Client: This site on the molybdopterin synthase catalytic subunit from Gammaproteobacteria mixes aromatic and aliphatic side chains with lysines and glutamates. How does a minibinder cover the greasy parts while accommodating the charges?

Target sequence: MQDVIEVQTEDFDQGALYDALRHDSLANGAIVTFSGLVRDFNQGHEVGDLFLEHYPAMTKVSLLNIVSAARARWHFGKVILIHRVGRLAQGEQIVFVGLTSAHRKDAFDGVQFIMDYLKTEAPFWKKESTSEGDKWVAASACDTQARLKWDKRDER

Starting binder: MSERIRRRARRIARGFLEAFEKGTLDPRALYESFAEAAKEFSPEELLQIWLEMLRLVGEASPEARKKLRFRQ

Structure prediction before any mutation:
Amino acid sequence: MQDVIEVQTEDFDQGALYDALRHDSLANGAIVTFSGLVRDFNQGHEVGDLFLEHYPAMTKVSLLNIVSAARARWHFGKVILIHRVGRLAQGEQIVFVGLTSAHRKDAFDGVQFIMDYLKTEAPFWKKESTSEGDKWVAASACDTQARLKWDKRDER
Amino acid sequence: MSERIRRRARRIARGFLEAFEKGTLDPRALYESFAEAAKEFSPEELLQIWLEMLRLVGEASPEARKKLRFRQ
């Protein structure tokens, strides 16, 4: 088993992660990756830093469960999910999701599923840096609709 | 899911919903609720509490649930 699921403060090297996905992947002809970056702040503050807080053990379990749910729905070879936390500057990498599959549709759906669940279920808190210190702010923008498309578990 | 977990999730969801209705949401209060629960619950149990809290909030108020969306 080659799943790599990490929550970390350190940056990561996408080239190395891609090489790990590709290595020994003869049975899995498709690789799909997604990278999330810190964008310009866009809600009134003039500080560019993103500060992500979390409860580490719970966060790791959350990521493991999201990947497990994806594997219950599709067939993958390798899965790599790296999510950063802590202080992240504009333009820095936040998250990498990569997976392999024998079928490109499964690889695309898997990455989309994982990202949709991360955005709505993973227990991260967004803090805003100000001249007077950090404020704990839950992100107010929501894309609950994208996650709900995966909740059709009762099609029996 | 155990009754201990359900009760904690309801308590946290209720506090969150009350703050939402009053316009007094404070994400630090949510963090502190989970830090307190961590003294009694394992990481797996904490995640169950989190997910159940999300469900309860969403059932009661889709608008309140939107405040719990976390970044991409």

Consultant: Take each variant against the baseline, the best design so far. All structures and binding effects here are computed, not measured. Mutated residues are the binder's, and the partners they touch are the target's.

Client: What about Pro27Tyr/Leu51Tyr? Pro27 rests on Trp136, Val137 and Ala138, and Leu51 on Glu121.

Consultant: Predicted binding is weaker, and the binder cannot be placed reliably. Either ring may be too bulky.

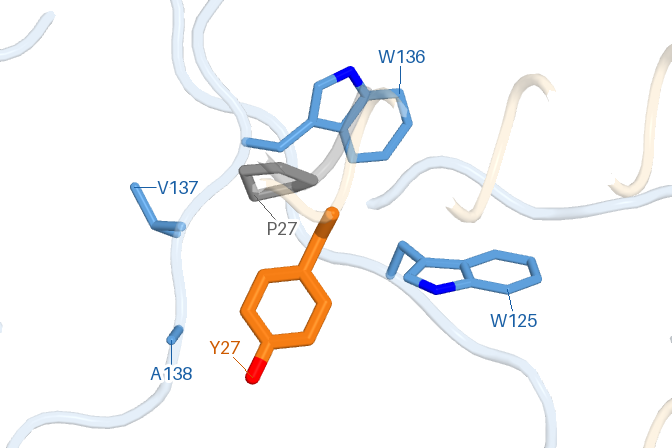
Pro27Tyr near target Trp136, with the old side chain gray, the new orange and target residues blue. Throughout, dashed lines are the polar contacts of just the one model drawn; a bond that most other predictions lack is treated as absent in the text.

Client: Arg69Tyr/Arg71Val replaces two loop arginines that only graze the target around Ala139.

Consultant: The prediction hardly moves. Tyr69 meets Ala139 and Thr144, and Val71 meets Val137, but the binder shifts and sheds other contacts, perhaps cancelling any benefit.

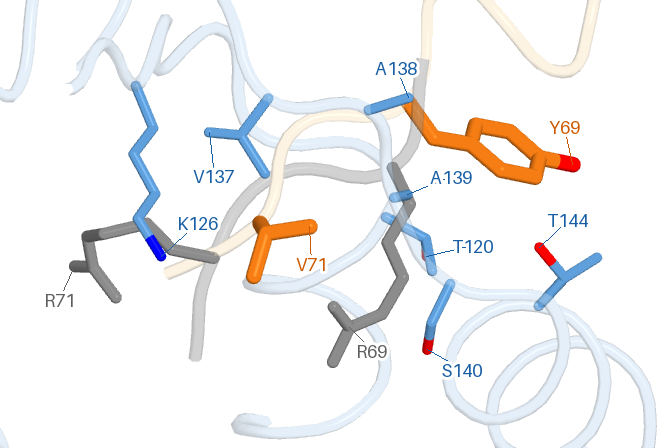
Arg69Tyr/Arg71Val near target Val137, Ala139 and Thr144.

Client: And Pro27Gln/Phe70Ile? Pro27 lies by Trp136, while Phe70 touches Leu52, Phe124 and Lys126.

Consultant: Predicted binding is similar. Gln27 reaches Trp125, Lys127 and Trp136, while Ile70 keeps Phe124 and a backbone hydrogen bond to Lys119, which needs no ring.

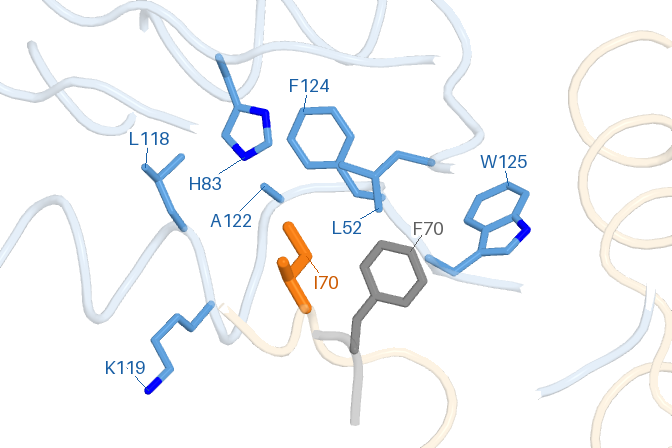
Phe70Ile near target Leu52, Lys119 and Phe124.

Client: Trp50Lys, in helix 3? The tryptophan lies against Pro123 and hydrogen-bonds to the Glu121 backbone.

Consultant: A predicted loss, with no dependable placement. A flexible, charged chain probably cannot replace indole's combination of flat surface and hydrogen-bond donor.

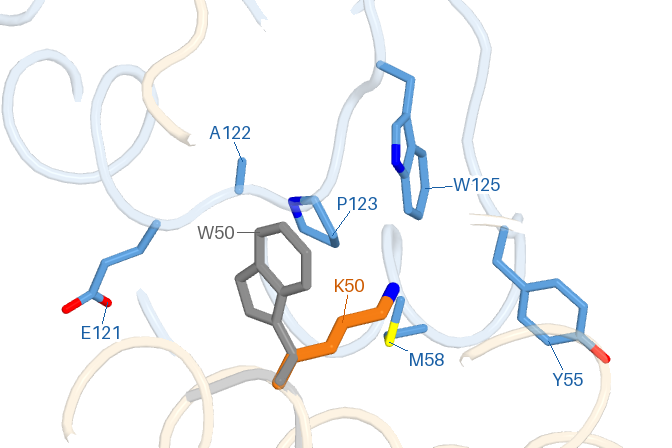
Trp50Lys, overlaid on the earlier pose, near target Glu121 and Pro123.

Client: In Leu46Phe/Lys66Ser, the leucine sits against Tyr55 and Met58, and the lysine skims Ala139 and Ala141.

Consultant: This is expected to be a weaker binder, and its position is uncertain. Phenylalanine may crowd the patch, though the serine could also matter.

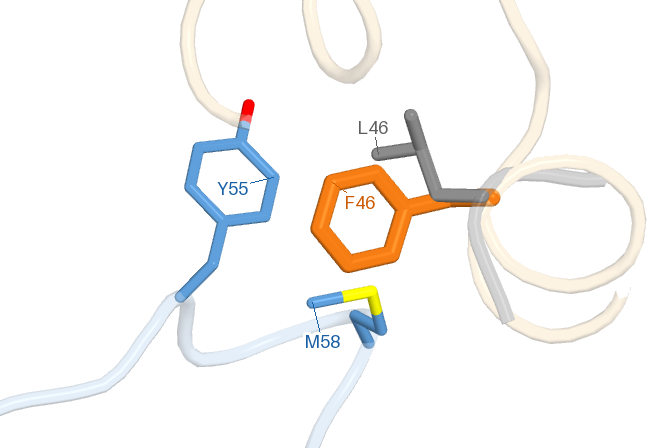
Leu46Phe, overlaid on the earlier pose, near target Tyr55 and Met58.

Client: How about Leu47Phe/Lys67Glu? Leu47 contacts Met58, Val61 and Ser62, and Lys67 brushes Ala138 and Ala139.

Consultant: Essentially no predicted change. Phe47 trades Met58 for Asn65, and the Glu67 backbone bonds to Trp125. Gains and losses seem to balance.

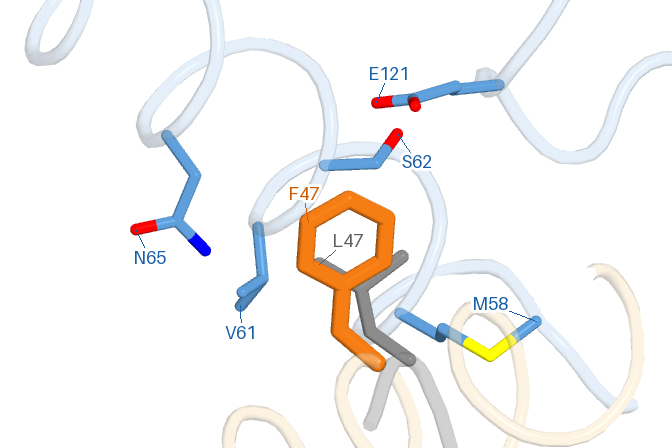
Leu47Phe near target Val61, Ser62 and Asn65.

Client: Arg69Ala/Gln72Ile? Arg69 makes only glancing contacts, and the terminal Gln72 leans on Lys119.

Consultant: Predicted binding holds level, so the start remains the baseline. Ala69 forms a backbone hydrogen bond with Ala139 and Ile72 moves to Ile94, apparently an even exchange.

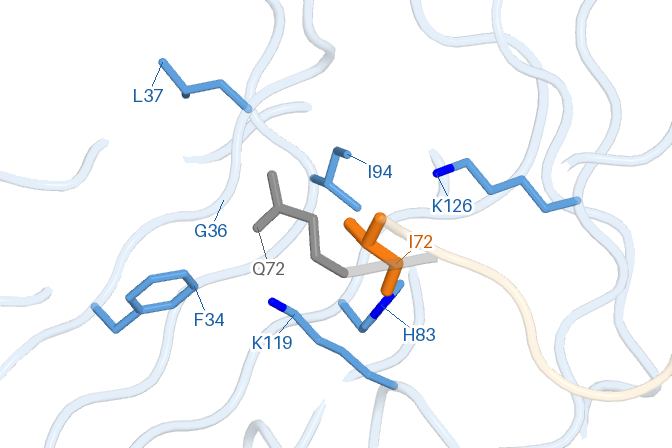
Gln72Ile near target Ile94 and Lys119.

Client: What does Gln72Tyr do, starting from that same Lys119 contact?

Consultant: It brings a predicted gain and becomes the baseline. Tyr72 hydrogen-bonds to His83 and nestles among Ile94, Val95, Met115 and Lys119. A ring with a polar tip likely suits this mostly greasy pocket, filling it while giving the histidine a partner.

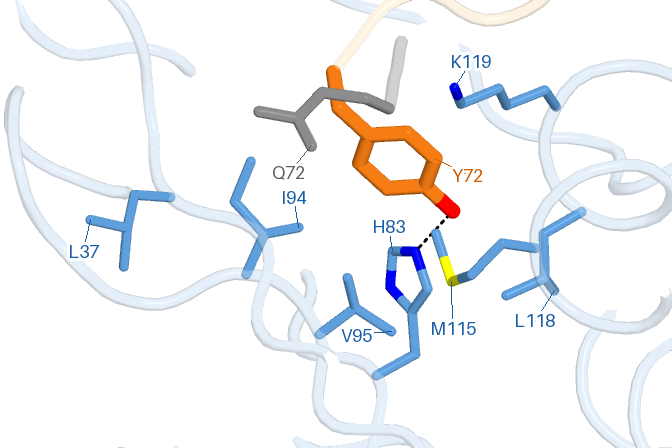
Gln72Tyr near target His83, Ile94, Val95 and Met115.

Client: Ala35Met/Tyr72Trp changes that pocket residue and a helix 2 alanine that touches Tyr55.

Consultant: Predicted binding is weaker, with no trustworthy arrangement. Both side chains grow, so either might outsize its space.

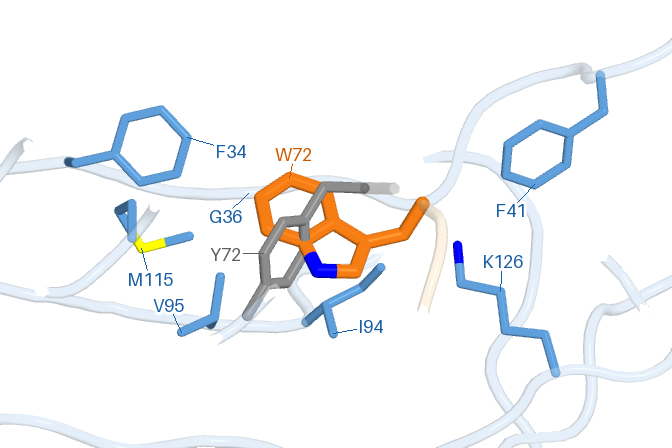
Tyr72Trp near target Ile94, Val95 and Met115.

Client: Tyr31Met/Phe34Asn, both in helix 2? Tyr31 spans Glu53, Tyr55, Trp125 and Trp136, and Phe34 covers Tyr55 and Met58.

Consultant: The pair gives a predicted loss. Met31 retains only Glu53, and Asn34 hydrogen-bonds to Tyr55 but leaves Met58. The new bond probably cannot repay the lost nonpolar coverage.

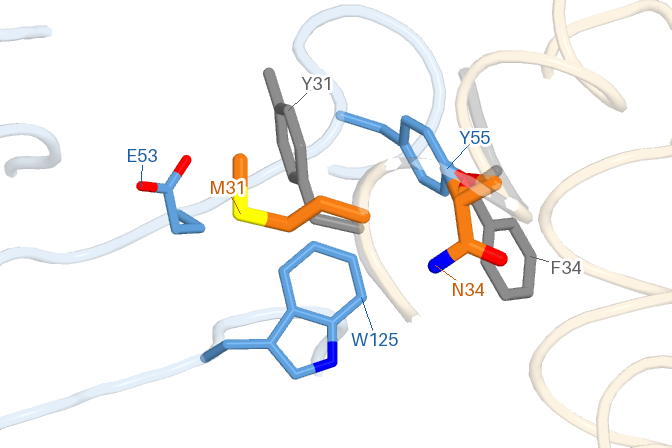
Tyr31Met/Phe34Asn near target Glu53 and Tyr55, with the old binder overlaid on the new pose.

Client: And Pro27Tyr/Pro43Trp? These prolines touch Trp136 and Ala57, respectively.

Consultant: Expect a much weaker binder, without a settled pose. Both variants containing Pro27Tyr lose ground, which casts suspicion on it, but neither isolates it.

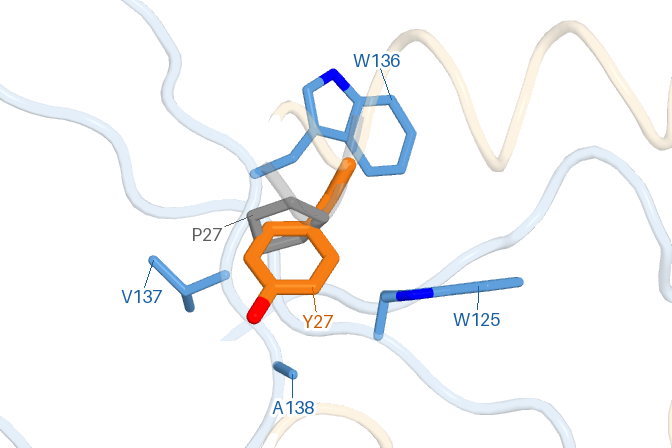
Pro27Tyr near target Trp125 and Trp136.

Client: Tyr31Leu/Arg71Asp? Tyr31 has those broad aromatic contacts, while Arg71 bonds to Lys126 through its backbone and sits near Arg147.

Consultant: Predicted binding is stronger, and both mutations carry forward. In a shifted pose, Leu31 keeps Tyr55 and Trp125, and Asp71 forms a salt bridge with Lys119. Replacing repulsion with attraction plausibly helps, though the leucine may contribute too.

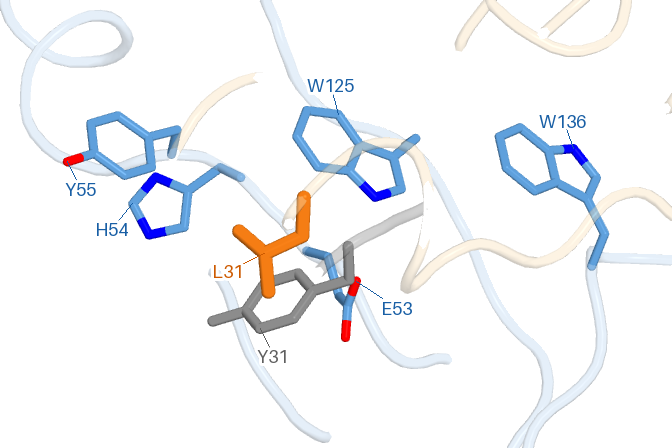
Tyr31Leu near target Tyr55 and Trp125.

Client: What of Leu46Arg, at the contact with Tyr55 and Met58?

Consultant: That is a predicted loss. The binder sits differently, with Arg46 just brushing Asn65, probably because burying a charge on that patch is costly.

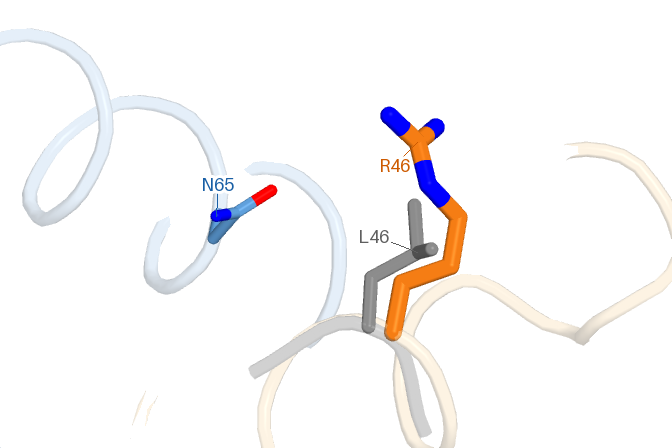
Leu46Arg near target Asn65, with the old binder overlaid on the new pose.

Client: Leu30Trp/Phe70Asp? Leu30 touches Trp125, and Phe70 now lies among target Leu50, Leu52, Ile94 and Lys126.

Consultant: Predicted binding is far weaker, and the placement is unreliable. Aspartate likely suits those greasy neighbours poorly, and the added tryptophan may crowd Trp125.

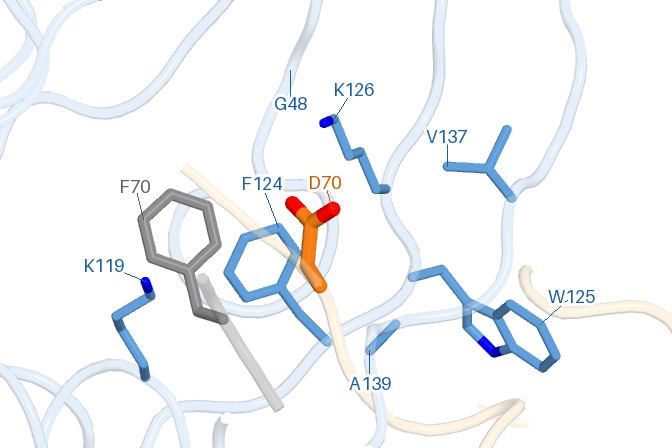
Phe70Asp near target Lys119, Phe124 and Lys126.

Client: Gly23Trp/Leu25Asp alters a loop where Gly23 has no lasting contact and Leu25 meets Trp136.

Consultant: A large predicted loss follows. Trp23 finds no steady partner, Asp25 scarcely reaches Trp136, and binder Leu31 and Ala35 leave Tyr55. Lost hydrophobic contact or a distorted loop could be responsible.

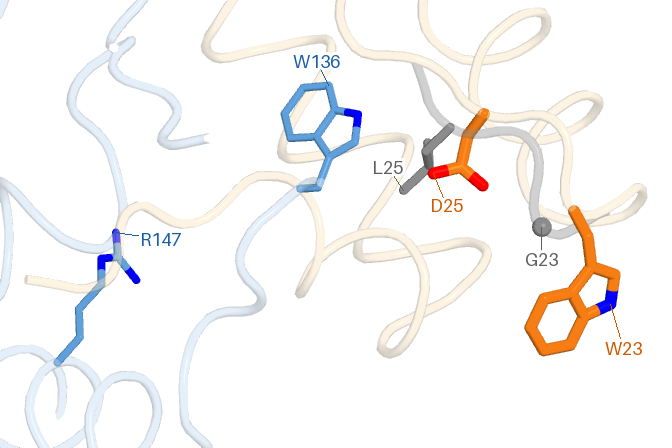
Gly23Trp/Leu25Asp with target Trp136 and Arg147.

Client: Phe34Leu, where the ring covers Tyr55 and Met58?

Consultant: It is expected to be a much weaker binder. Leu34 keeps both partners and adds Trp125, and changes elsewhere are modest, so the contacts don't explain a drop this large.

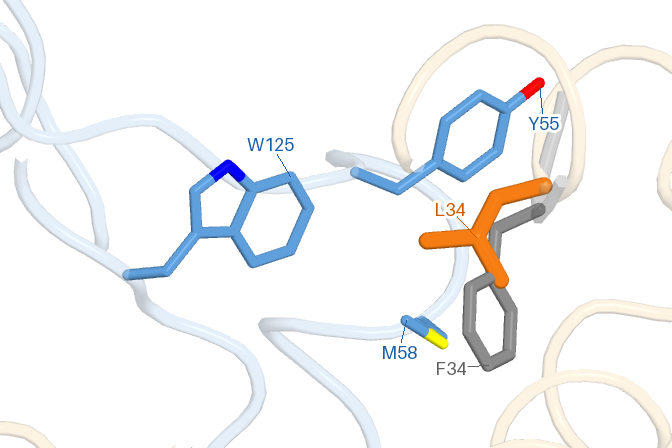
Phe34Leu near target Tyr55, Met58 and Trp125.

Client: And Leu51Gln, at the helix 3 contact with Glu121?

Consultant: Predicted binding falls sharply. Gln51 makes no persistent contact. Leucine may cover the nonpolar stem of the glutamate, whereas glutamine may prefer water.

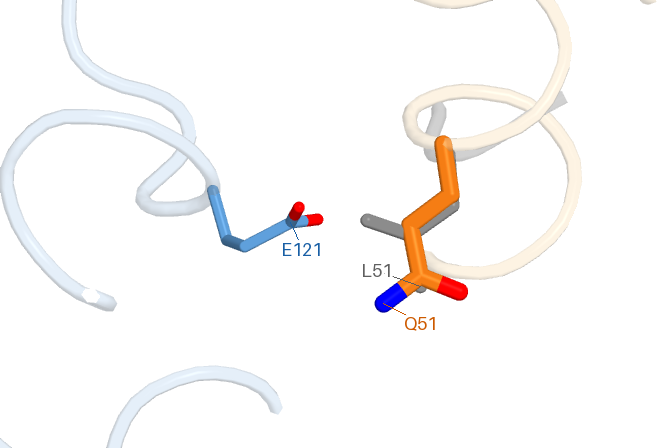
Leu51Gln near target Glu121.

Client: Arg28Asp/Asp71Glu? Arg28, in helix 2, sits close to Lys127, and Asp71 pairs with Lys119.

Consultant: A large predicted gain makes this the baseline. The pose shifts and Asp28 forms a salt bridge with Lys127, while Glu71 gives up its bridge and only grazes Arg39. The charge reversal at 28 is the likelier cause, but no variant separates the two.

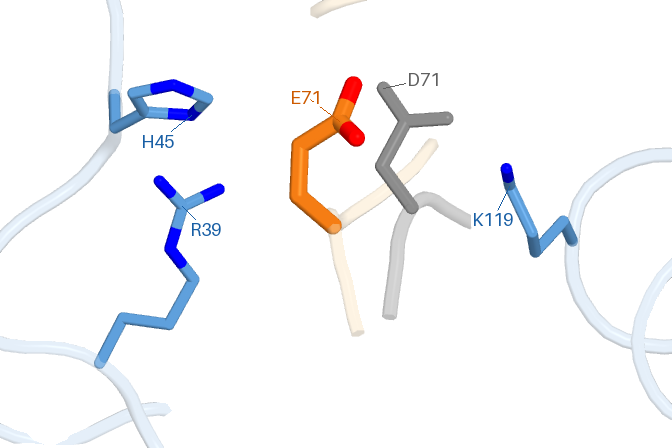
Asp71Glu near target Arg39 and Lys119.

Client: Tyr72Leu? The tyrosine bonds to His83 and contacts Val95, Met115, Leu118 and Lys119.

Consultant: Predicted binding is weaker. Leu72 touches just Ile94 and Lys119, and the hydrogen bond is gone, suggesting that greasiness alone does not satisfy this pocket.

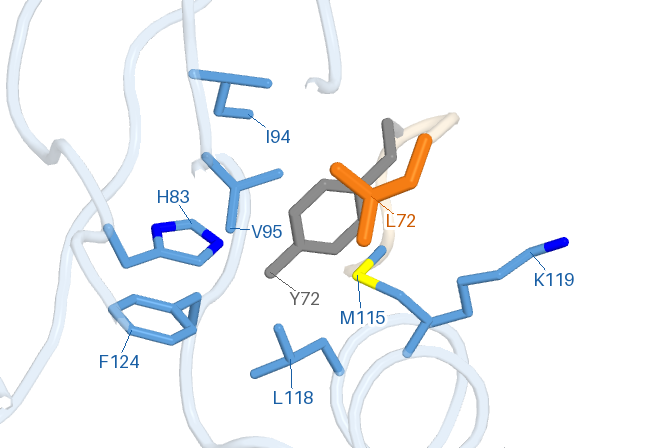
Tyr72Leu near target His83, Ile94 and Lys119.

Client: Which design comes out best?

Consultant: The one carrying Arg28Asp/Tyr31Leu/Arg71Glu/Gln72Tyr, which is expected to be a far stronger binder than the start and has a confidently modelled interface.

Its sequence: MSERIRRRARRIARGFLEAFEKGTLDPDALLESFAEAAKEFSPEELLQIWLEMLRLVGEASPEARKKLRFEY

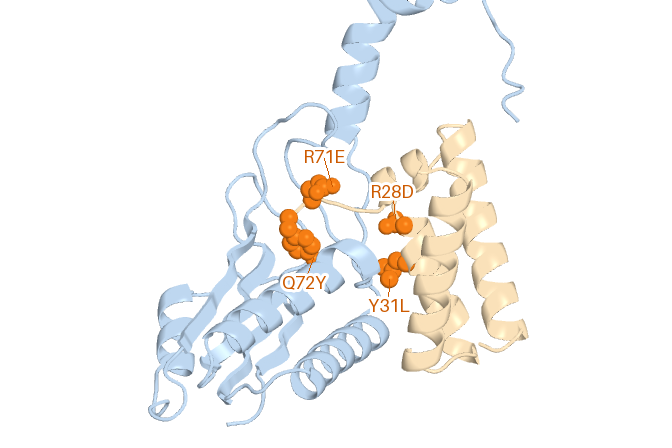
The final complex, target pale blue and binder pale orange, with side chains that differ from the start as orange spheres.

Client: So what does this target want from a binder?

Consultant: The predictions favor a hydrophobic centre. Binder Phe34 and Leu46 cover target Tyr55 and Met58, Trp50 lies on Pro123 and bonds to the Glu121 backbone, and Leu51 rests against Glu121. At binder position 72 they favor tyrosine, which fills the pocket and bonds to His83. Single mutations support each of these choices.

Paired mutations give less direct support for an acid at binder position 28 facing target Lys127, leucine at 25, 30 and 31, a hydrophobic residue at 70 and an acid at 71. The predictions disfavor charged or polar replacements in the centre, and even leucine for the ring at 34. More tentatively, they argue against bulky replacements for the binder's prolines and against positive charges facing the target's basic residues.